Researcher: The target is a PKD domain-containing protein from an unclassified Microbacterium: MARFVPSTATVAGEPDNVAVVGLPANFLSSAKTETISGTILGRALTIRFTPVNYAFDYGDGEQRTSTTPGTAWDASGQAQFTPTDTSHVYKQPGTYTVTVTVTYAADIDLGTGWIPINGTLNGPPANQQIRVVKAHTALVQGTCLERPKAPGC

The starting design is a 94-residue minibinder: MKKYEYEVIIKGDDSKDPFFRVAIQLVKEFINELIDEVGGNGELLLPLIGEDPGDPNVFRLRFVVDEDDPNITTVYVTSLKTGEEAELTFTRIQ

Structure prediction before any mutation:
């Protein structure tokens, strides 16, 4: 008997699973609509799983839900390090585990078209470690007395 | 502070070090602020401090303004931890 469960999705953070304290990191789920064919009680069938909700746990005590898997900054024409529907801002450096749970609706096709199955189901949680750094810059040197033309003077 | 639009050409952005790649993205996103801060040729340090503050990833940013065209600035990004280097050439278009 074929297994009728969604495949394991993934989660990733932009940029490169590294976040900068105080700047948004953009989290993306790989989940998509998928179909699985098999048999139940000797009858051929196809089941279609459609993602309908994404629950993000950012690993620092904060959580967010979204109806979309997220969109890469470049794909949406959006600047790097800007807020999205699935982004998060970390306040402390460290290593966090981000977890995404995807909720699916299901339809079944017994050869005559799609029929919705009542209820929803969760796929296996996806995990990703995110390394968070604090960026320190020496872009401005000294005080205004020492550097009177420095920005902010 | 004026915010200009730049086109950027990047050489050496194929590093597998995620911290080096983050440093590149920070330079790309904050180029206006960086150019304003440096005010021409110069160098800056960009430490990225994670869970272990005694072992930061430090990047050197070296700014070179083109001698013939002041709208062109090249930023050399060097990882002091790994020695990797990238070159970002910014051309002001607005």
């Amino acid at each position: 008997m074929a297994r009728f469960v969604p495949s394991t999705a993934t989660v990733a953070g932009e940029p490169d699973n590294v976040a900068v304290v105080g700047l948004p990191a953009n989290f993306l789920s790989s989940a998509k609509t998928e179909t699985i064919s098999g048999t139940i009680l000797g009858r051929a069938l196809t089941i279609r799983f459609t993602p309908v909700n994404y629950a993000f746990d950012y690993g620092d005590g904060e959580q967010r839900t979204s109806t979309t898997p997220g969109t890469a900054w470049d794909a949406s024409g959006q600047a790097q390090f800007t807020p999205t529907d699935t982004s998060h801002v970390y306040k402390q450096p460290g290593t966090y585990t981000v977890t995404v749970t995807v909720t699916y609706a299901a339809d079944i096709d017994l050869g005559t078209g799609w029929i919705p199955i009542n209820g929803t189901l969760n796929g296996p949680p996806a995990n990703q470690q995110i390394r968070v750094v604090k960026a320190h810059t020496a872009l401005v040197q000294g005080t205004c007395l020492e550097r009177p033309k420095a920005p902010g003077c | 502070m004026k915010k200009y639009e730049y086109e950027v050409i990047i050489k050496g952005d194929d590093s597998k070090d995620p911290f080096f790649r983050v440093a590149i993205q920070l330079v790309k996103e904050f180029i206006n602020e960086l150019i304003d801060e440096v005010g021409g040729n110069g160098e800056l340090l960009l430490p990225l401090i994670g869970e272990d503050p005694g072992d930061p990833n430090v990047f050197r940013l070296r700014f070179v303004v083109d001698e013939d065209d002041p709208n062109i600035t090249t930023v050399y990004v060097t990882s002091l931890k790994t020695g990797e280097e990238a070159e970002l050439t910014f051309t002001r278009i607005q």

Where do they meet?

Modeller: The binder's first helix covers the target's Val18, Val20, Leu23 and Phe81, while its second strand pairs with the target strand running from Lys134 to Leu139. All structures and outcomes here come from prediction, with no laboratory measurement behind them.

Researcher: What does Q25E do in the helix?

Modeller: It is predicted to diminish binding, so the starting design stays. Both side chains lie against the target's Phe81, but glutamate adds a negative charge, which may be unwelcome near the target's Glu14 and Asp16.

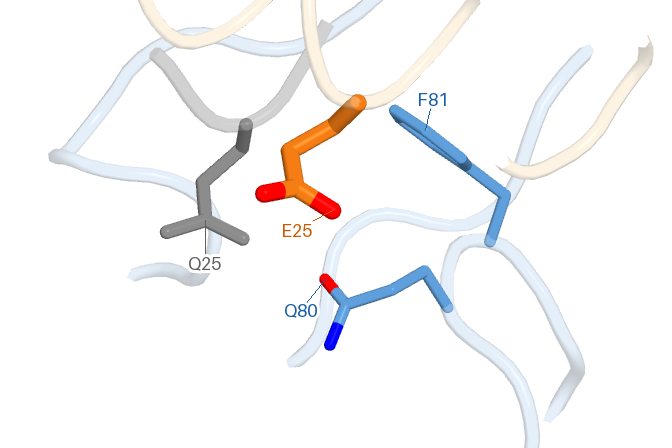
Q25E beside target Gln80 and Phe81, with the old side chain gray, the new one orange and target residues blue. These views use one predicted model apiece and draw its polar contacts as dashes; the text follows the consensus of the predictions, so the two can differ.

Researcher: And Q25R?

Modeller: This mutation is predicted to boost binding and becomes the running best. Arginine keeps the contact with target Phe81, forms a salt bridge with Glu14, touches Pro15 and hydrogen-bonds to Gln80. Binder Glu29 also reaches Gln80, so fuller engagement of that target loop may explain the gain.

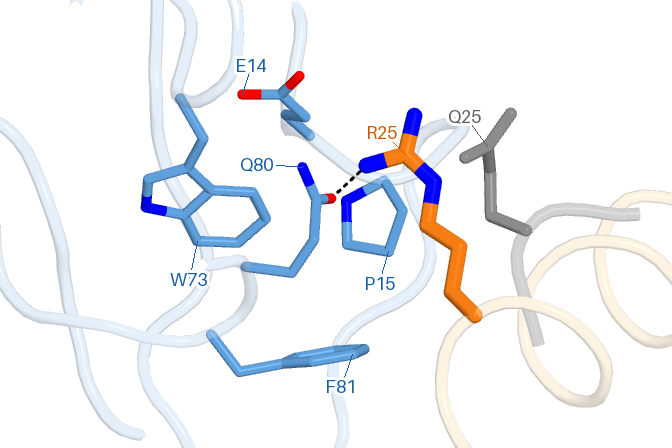
Q25R with target Glu14, Pro15, Gln80 and Phe81.

Researcher: What about F19Y/E37Q/P47Y?

Modeller: Predicted binding gets a large boost, and all three mutations carry forward. In the helix, Tyr19 retains target Val18 and Val133 but loses Arg131, while Gln37 preserves a hydrogen bond to target Thr137. In the strand, Tyr47 meets target His136 as proline does. Binder Val38 and Leu46 gain contacts with target Leu139 and Thr137, respectively, although binder Ile49 loses His136. Replacing proline may give a more regular strand, but no single mutation can take the credit.

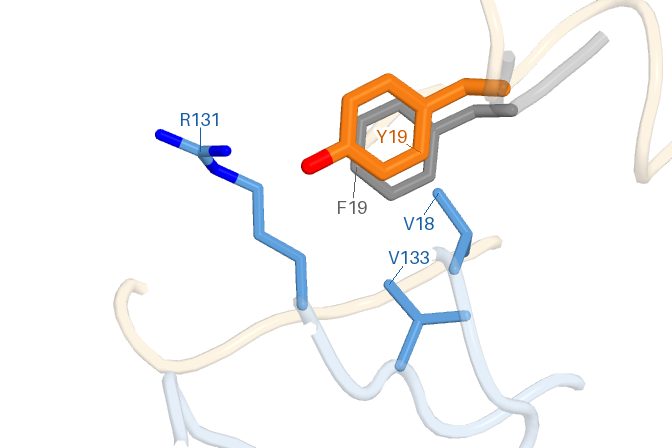
F19Y with target Val18, Arg131 and Val133.

Researcher: How does L46N fare in the strand?

Modeller: It is predicted to diminish binding sharply and is dropped. Binder Leu46 rests against target Thr137, whereas the asparagine variant cannot be placed reliably. Its contacts are therefore unknown, though the lost hydrophobic bulk plausibly matters.

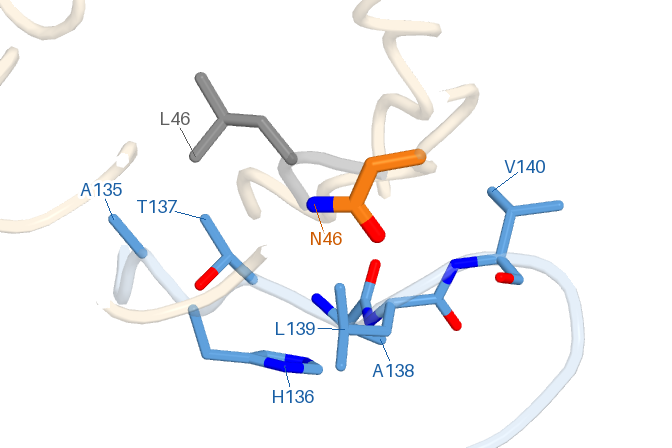
L46N laid onto the earlier design's pose, beside target Ala135 through Val140.

Researcher: What happens with L34T/V38L/E43W?

Modeller: Modelled binding diminishes, so the running best stands. In the helix, Thr34 loses a marginal contact with target Thr137, and Leu38 only grazes target Leu139, where valine sits firmly. Trp43 keeps the backbone bond to target Val140 and spreads over further target residues, including Gly142 through Cys144. That extra surface apparently fails to offset the costs of the combination.

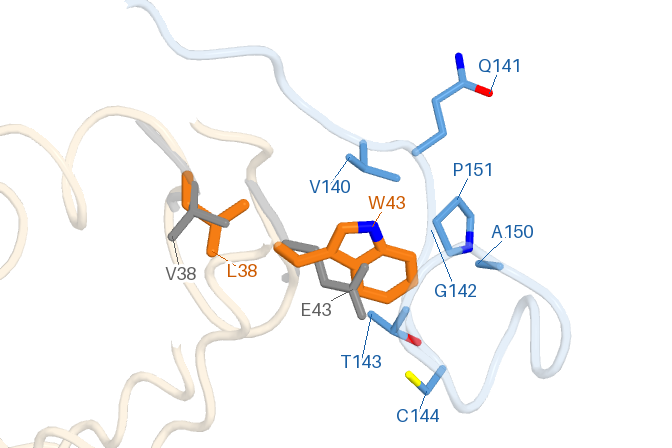
E43W and V38L near target Val140 through Cys144, with the old binder laid onto the new pose.

Researcher: And F30I/V38Y/I49A?

Modeller: This variant is predicted to diminish binding greatly and is set aside. Ile30 no longer reaches target Leu23, while Tyr38 still contacts target Leu139 and Ala49 keeps the backbone bond to target Lys134. Binder Leu26 and Gln37 also lose their respective partners, Val20 and Thr137. The helix seems less well seated, though the cause is not isolated.

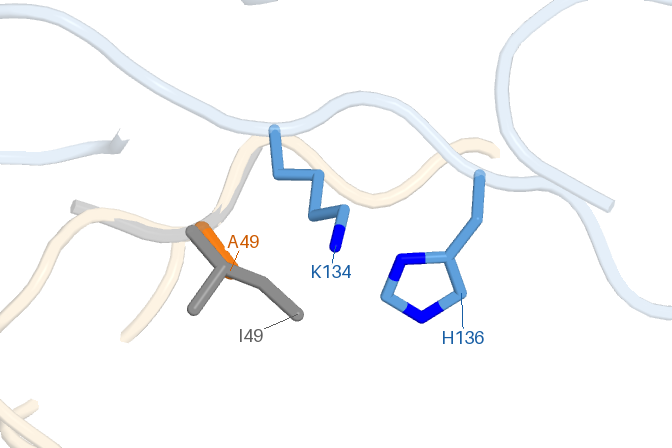
I49A with target Lys134 and His136.

Researcher: What does F30Q/L45F/E51L do?

Modeller: It diminishes predicted binding and is not kept. Gln30 only brushes target Leu23, and binder Val38 loses target Leu139. Phe45 maintains the strand pairing and adds target Gly152. In the binder's loop, Leu51 trades a hydrogen bond to target Thr95 for contact with Pro93 and Gly94. Poorer coverage of the two target leucines is one possible explanation.

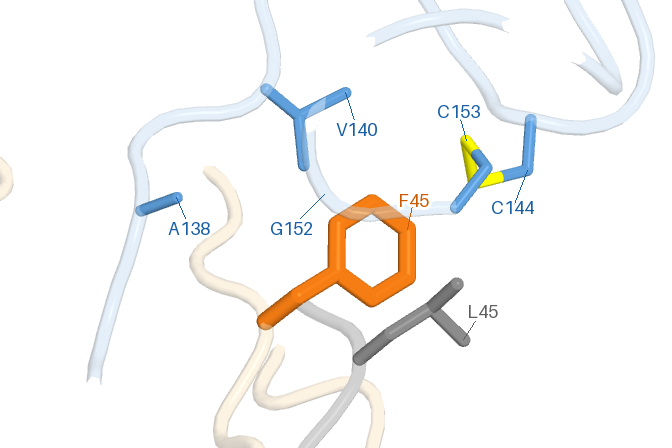
L45F with target Ala138, Val140 and Gly152.

Researcher: How about E43I/L48N/E51M?

Modeller: Binding is predicted to diminish steeply, leaving the running best in place. Ile43 holds target Val140 much as glutamate does, but Met51 loses the bond to target Thr95. Asn48 gives up leucine's contacts with target Val133 and Ala135 and hydrogen-bonds to His136 instead. Binder Val38 and Leu46 lose their contacts too. A polar bond may be poor compensation for uncovering a hydrophobic patch, although the mutations are not separated.

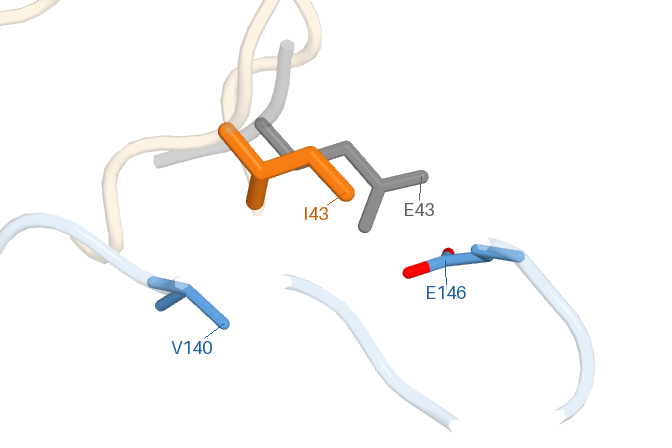
E43I with target Val140 and Glu146.

Researcher: What does I49R change?

Modeller: Predicted binding stays about level, so isoleucine remains. Arginine adds a hydrogen bond to target His136 and keeps the backbone bond to Lys134. The new bond may simply replace one with water, yielding little.

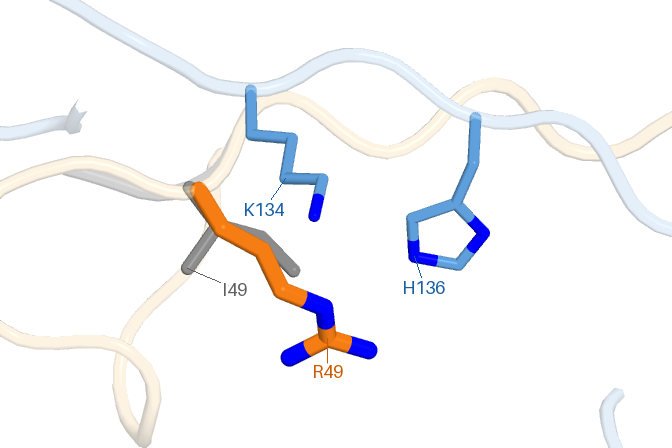
I49R with target Lys134 and His136.

Researcher: And E29R, in the helix?

Modeller: It makes little difference to modelled binding and is not adopted. Both residues lie against target Gln80 and Phe81, with arginine adding a hydrogen bond to the Gln80 backbone. Tolerance of either charge suggests that the side chain's carbon stem supplies the useful contact.

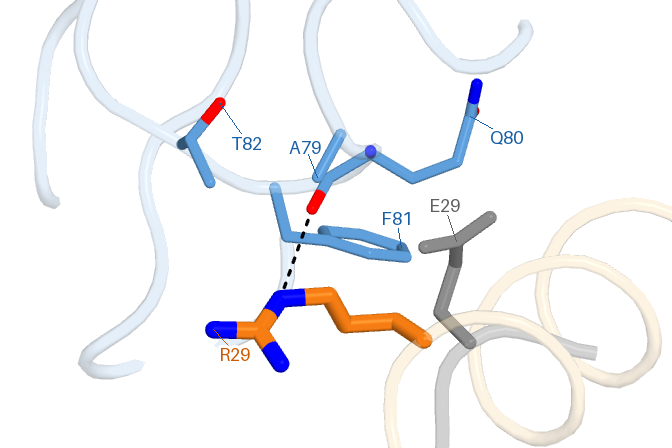
E29R with target Ala79 through Thr82.

Researcher: What comes of R21Y/V38P/Y47N?

Modeller: Binding is predicted to hold roughly steady, and the running best is unchanged. Tyr21 touches target Pro15 and Asp16 but lacks arginine's salt bridge, and Pro38 scarcely reaches target Leu139. Asn47 keeps only the backbone bond to target His136. Binder Arg25 loses several interactions, including its salt bridge, while binder Pro18 and Phe30 gain target Asp16 and Phe81, respectively. Gains may balance losses, or the lost contacts may matter little.

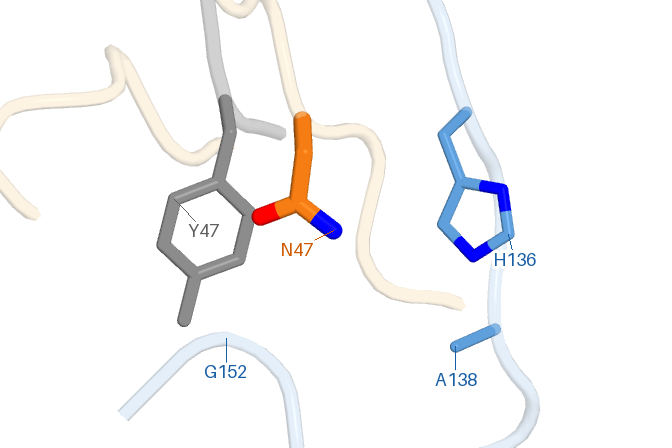
Y47N with target His136, Ala138 and Gly152.

Researcher: How does L44R fare in the strand?

Modeller: It is predicted to diminish binding severely, so leucine stays. Leucine lies against target Leu139, whereas arginine merely skims Gly142. The binder shifts: its Tyr47 pairs with target Ala138, its Glu43 loses the backbone bond to target Val140, and its helix loses target Val133 and Val20. A charge at this hydrophobic spot appears to push the strands out of register.

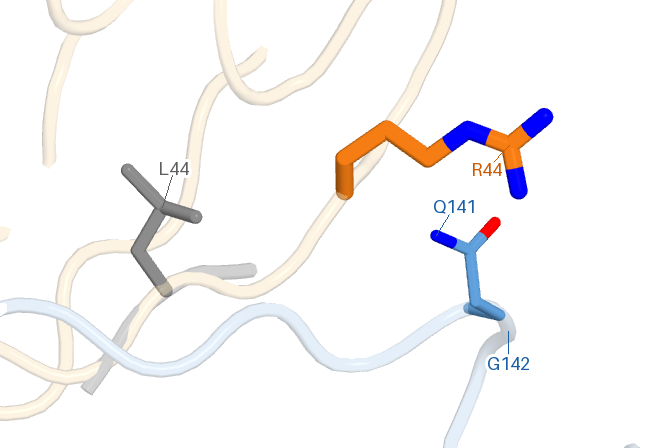
L44R near target Gln141 and Gly142, with the old binder laid onto the new pose.

Researcher: What about R25D/L26N/F30W?

Modeller: Predicted binding is greatly diminished, and the variant is discarded. No dependable pose emerges to explain why. In the running best, these helix positions cover target Phe81, Val20 and Leu23. An acid near target Glu14, a polar replacement for leucine and a bulkier ring could each contribute.

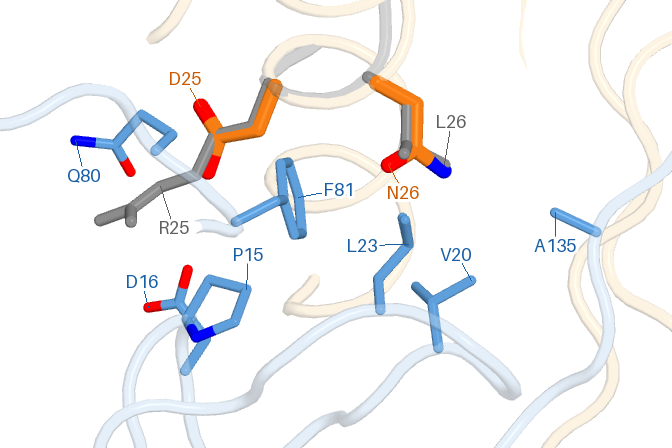
R25D and L26N laid onto the earlier design's pose, near target Pro15, Val20, Gln80 and Phe81.

Researcher: And E43S?

Modeller: Computed binding is essentially unchanged, so glutamate is retained. Serine preserves both the backbone bond and the contact with target Val140, though binder Val38 loses target Leu139. Position 43 seems to work mainly through its backbone.

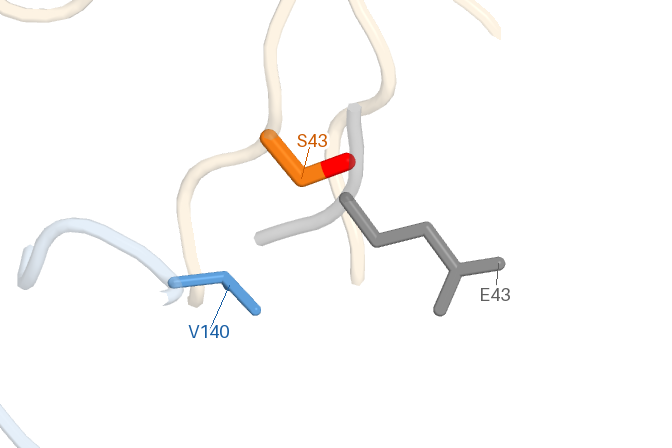
E43S with target Val140.

Researcher: What does R25Y do?

Modeller: It leaves predicted binding about the same, and arginine stays. Tyrosine lacks the salt bridge to target Glu14 but still covers Pro15, Gln80 and Phe81. Binder Glu29 gains contacts with target Ala79 and the Gln80 backbone, while binder Leu26 loses target Val20. The salt bridge looks replaceable.

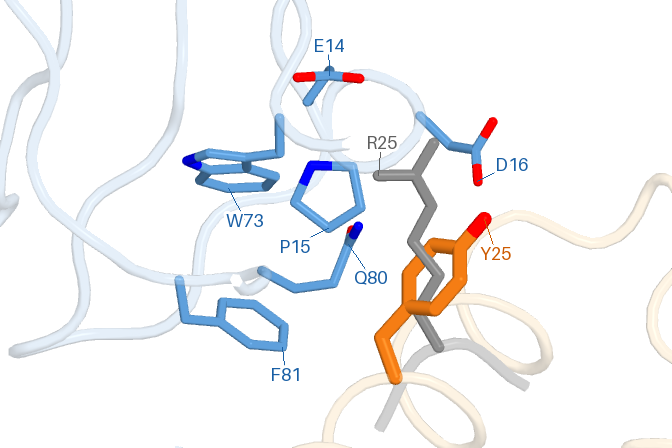
R25Y with target Glu14, Pro15, Gln80 and Phe81.

Researcher: And R25N?

Modeller: No appreciable change in binding is predicted, so the running best stands. Asparagine loses target Glu14 and Pro15 but hydrogen-bonds to Gln80 and touches Phe81. Arginine, tyrosine and asparagine all engage these two loop residues, which suggests that doing so matters more than positive charge.

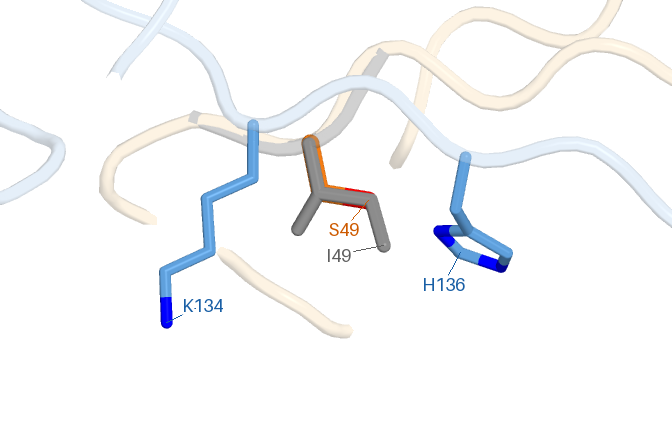
I49S with target Lys134 and His136.

Modeller: That asparagine variant follows I49S, which is also predicted to leave binding about level and is not kept. Serine preserves the backbone bond to target Lys134. With arginine tolerated too, the side chain at binder position 49 seems to matter little.

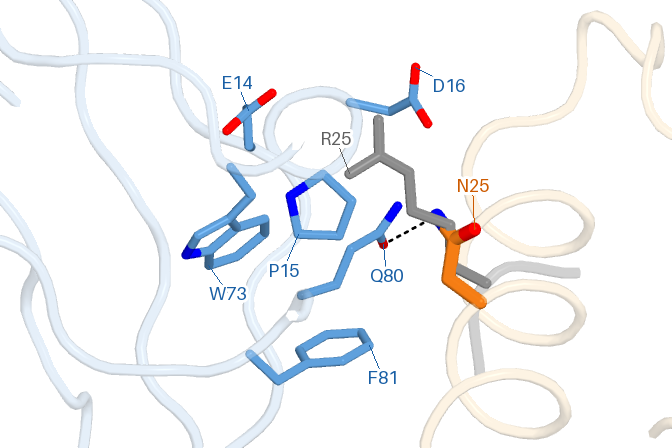
R25N with target Glu14, Pro15, Gln80 and Phe81.

Researcher: Which design is best overall?

Modeller: The one carrying F19Y/Q25R/E37Q/P47Y, with a confidently modelled interface and far better predicted binding than the start: MKKYEYEVIIKGDDSKDPYFRVAIRLVKEFINELIDQVGGNGELLLYLIGEDPGDPNVFRLRFVVDEDDPNITTVYVTSLKTGEEAELTFTRIQ

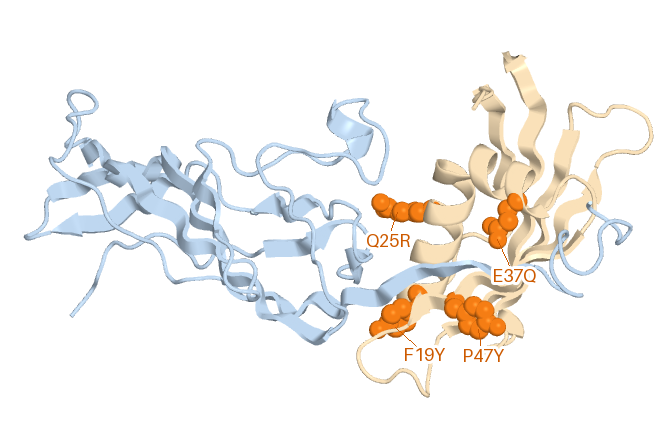
The final complex, with the target pale blue, the binder pale orange and side chains that differ from the start as orange spheres.

Researcher: What does this target want from a binder?

Modeller: The predictions favor a strand paired along target Lys134 to Val140, with hydrophobic side chains at binder positions 44 and 46, and probably 48. Positions 43 and 49 tolerate varied side chains, and 47 may do better without proline.

On the binder's helix, they favor a residue at 25 that engages target Gln80 and Phe81 without a negative charge. Leu26 and Phe30 appear worth keeping over target Val20 and Leu23, though that evidence comes from combined mutations. Extra hydrogen bonds at 29 or 49 offer little, and the clearest thing to avoid is replacing the interface leucines with polar or charged residues.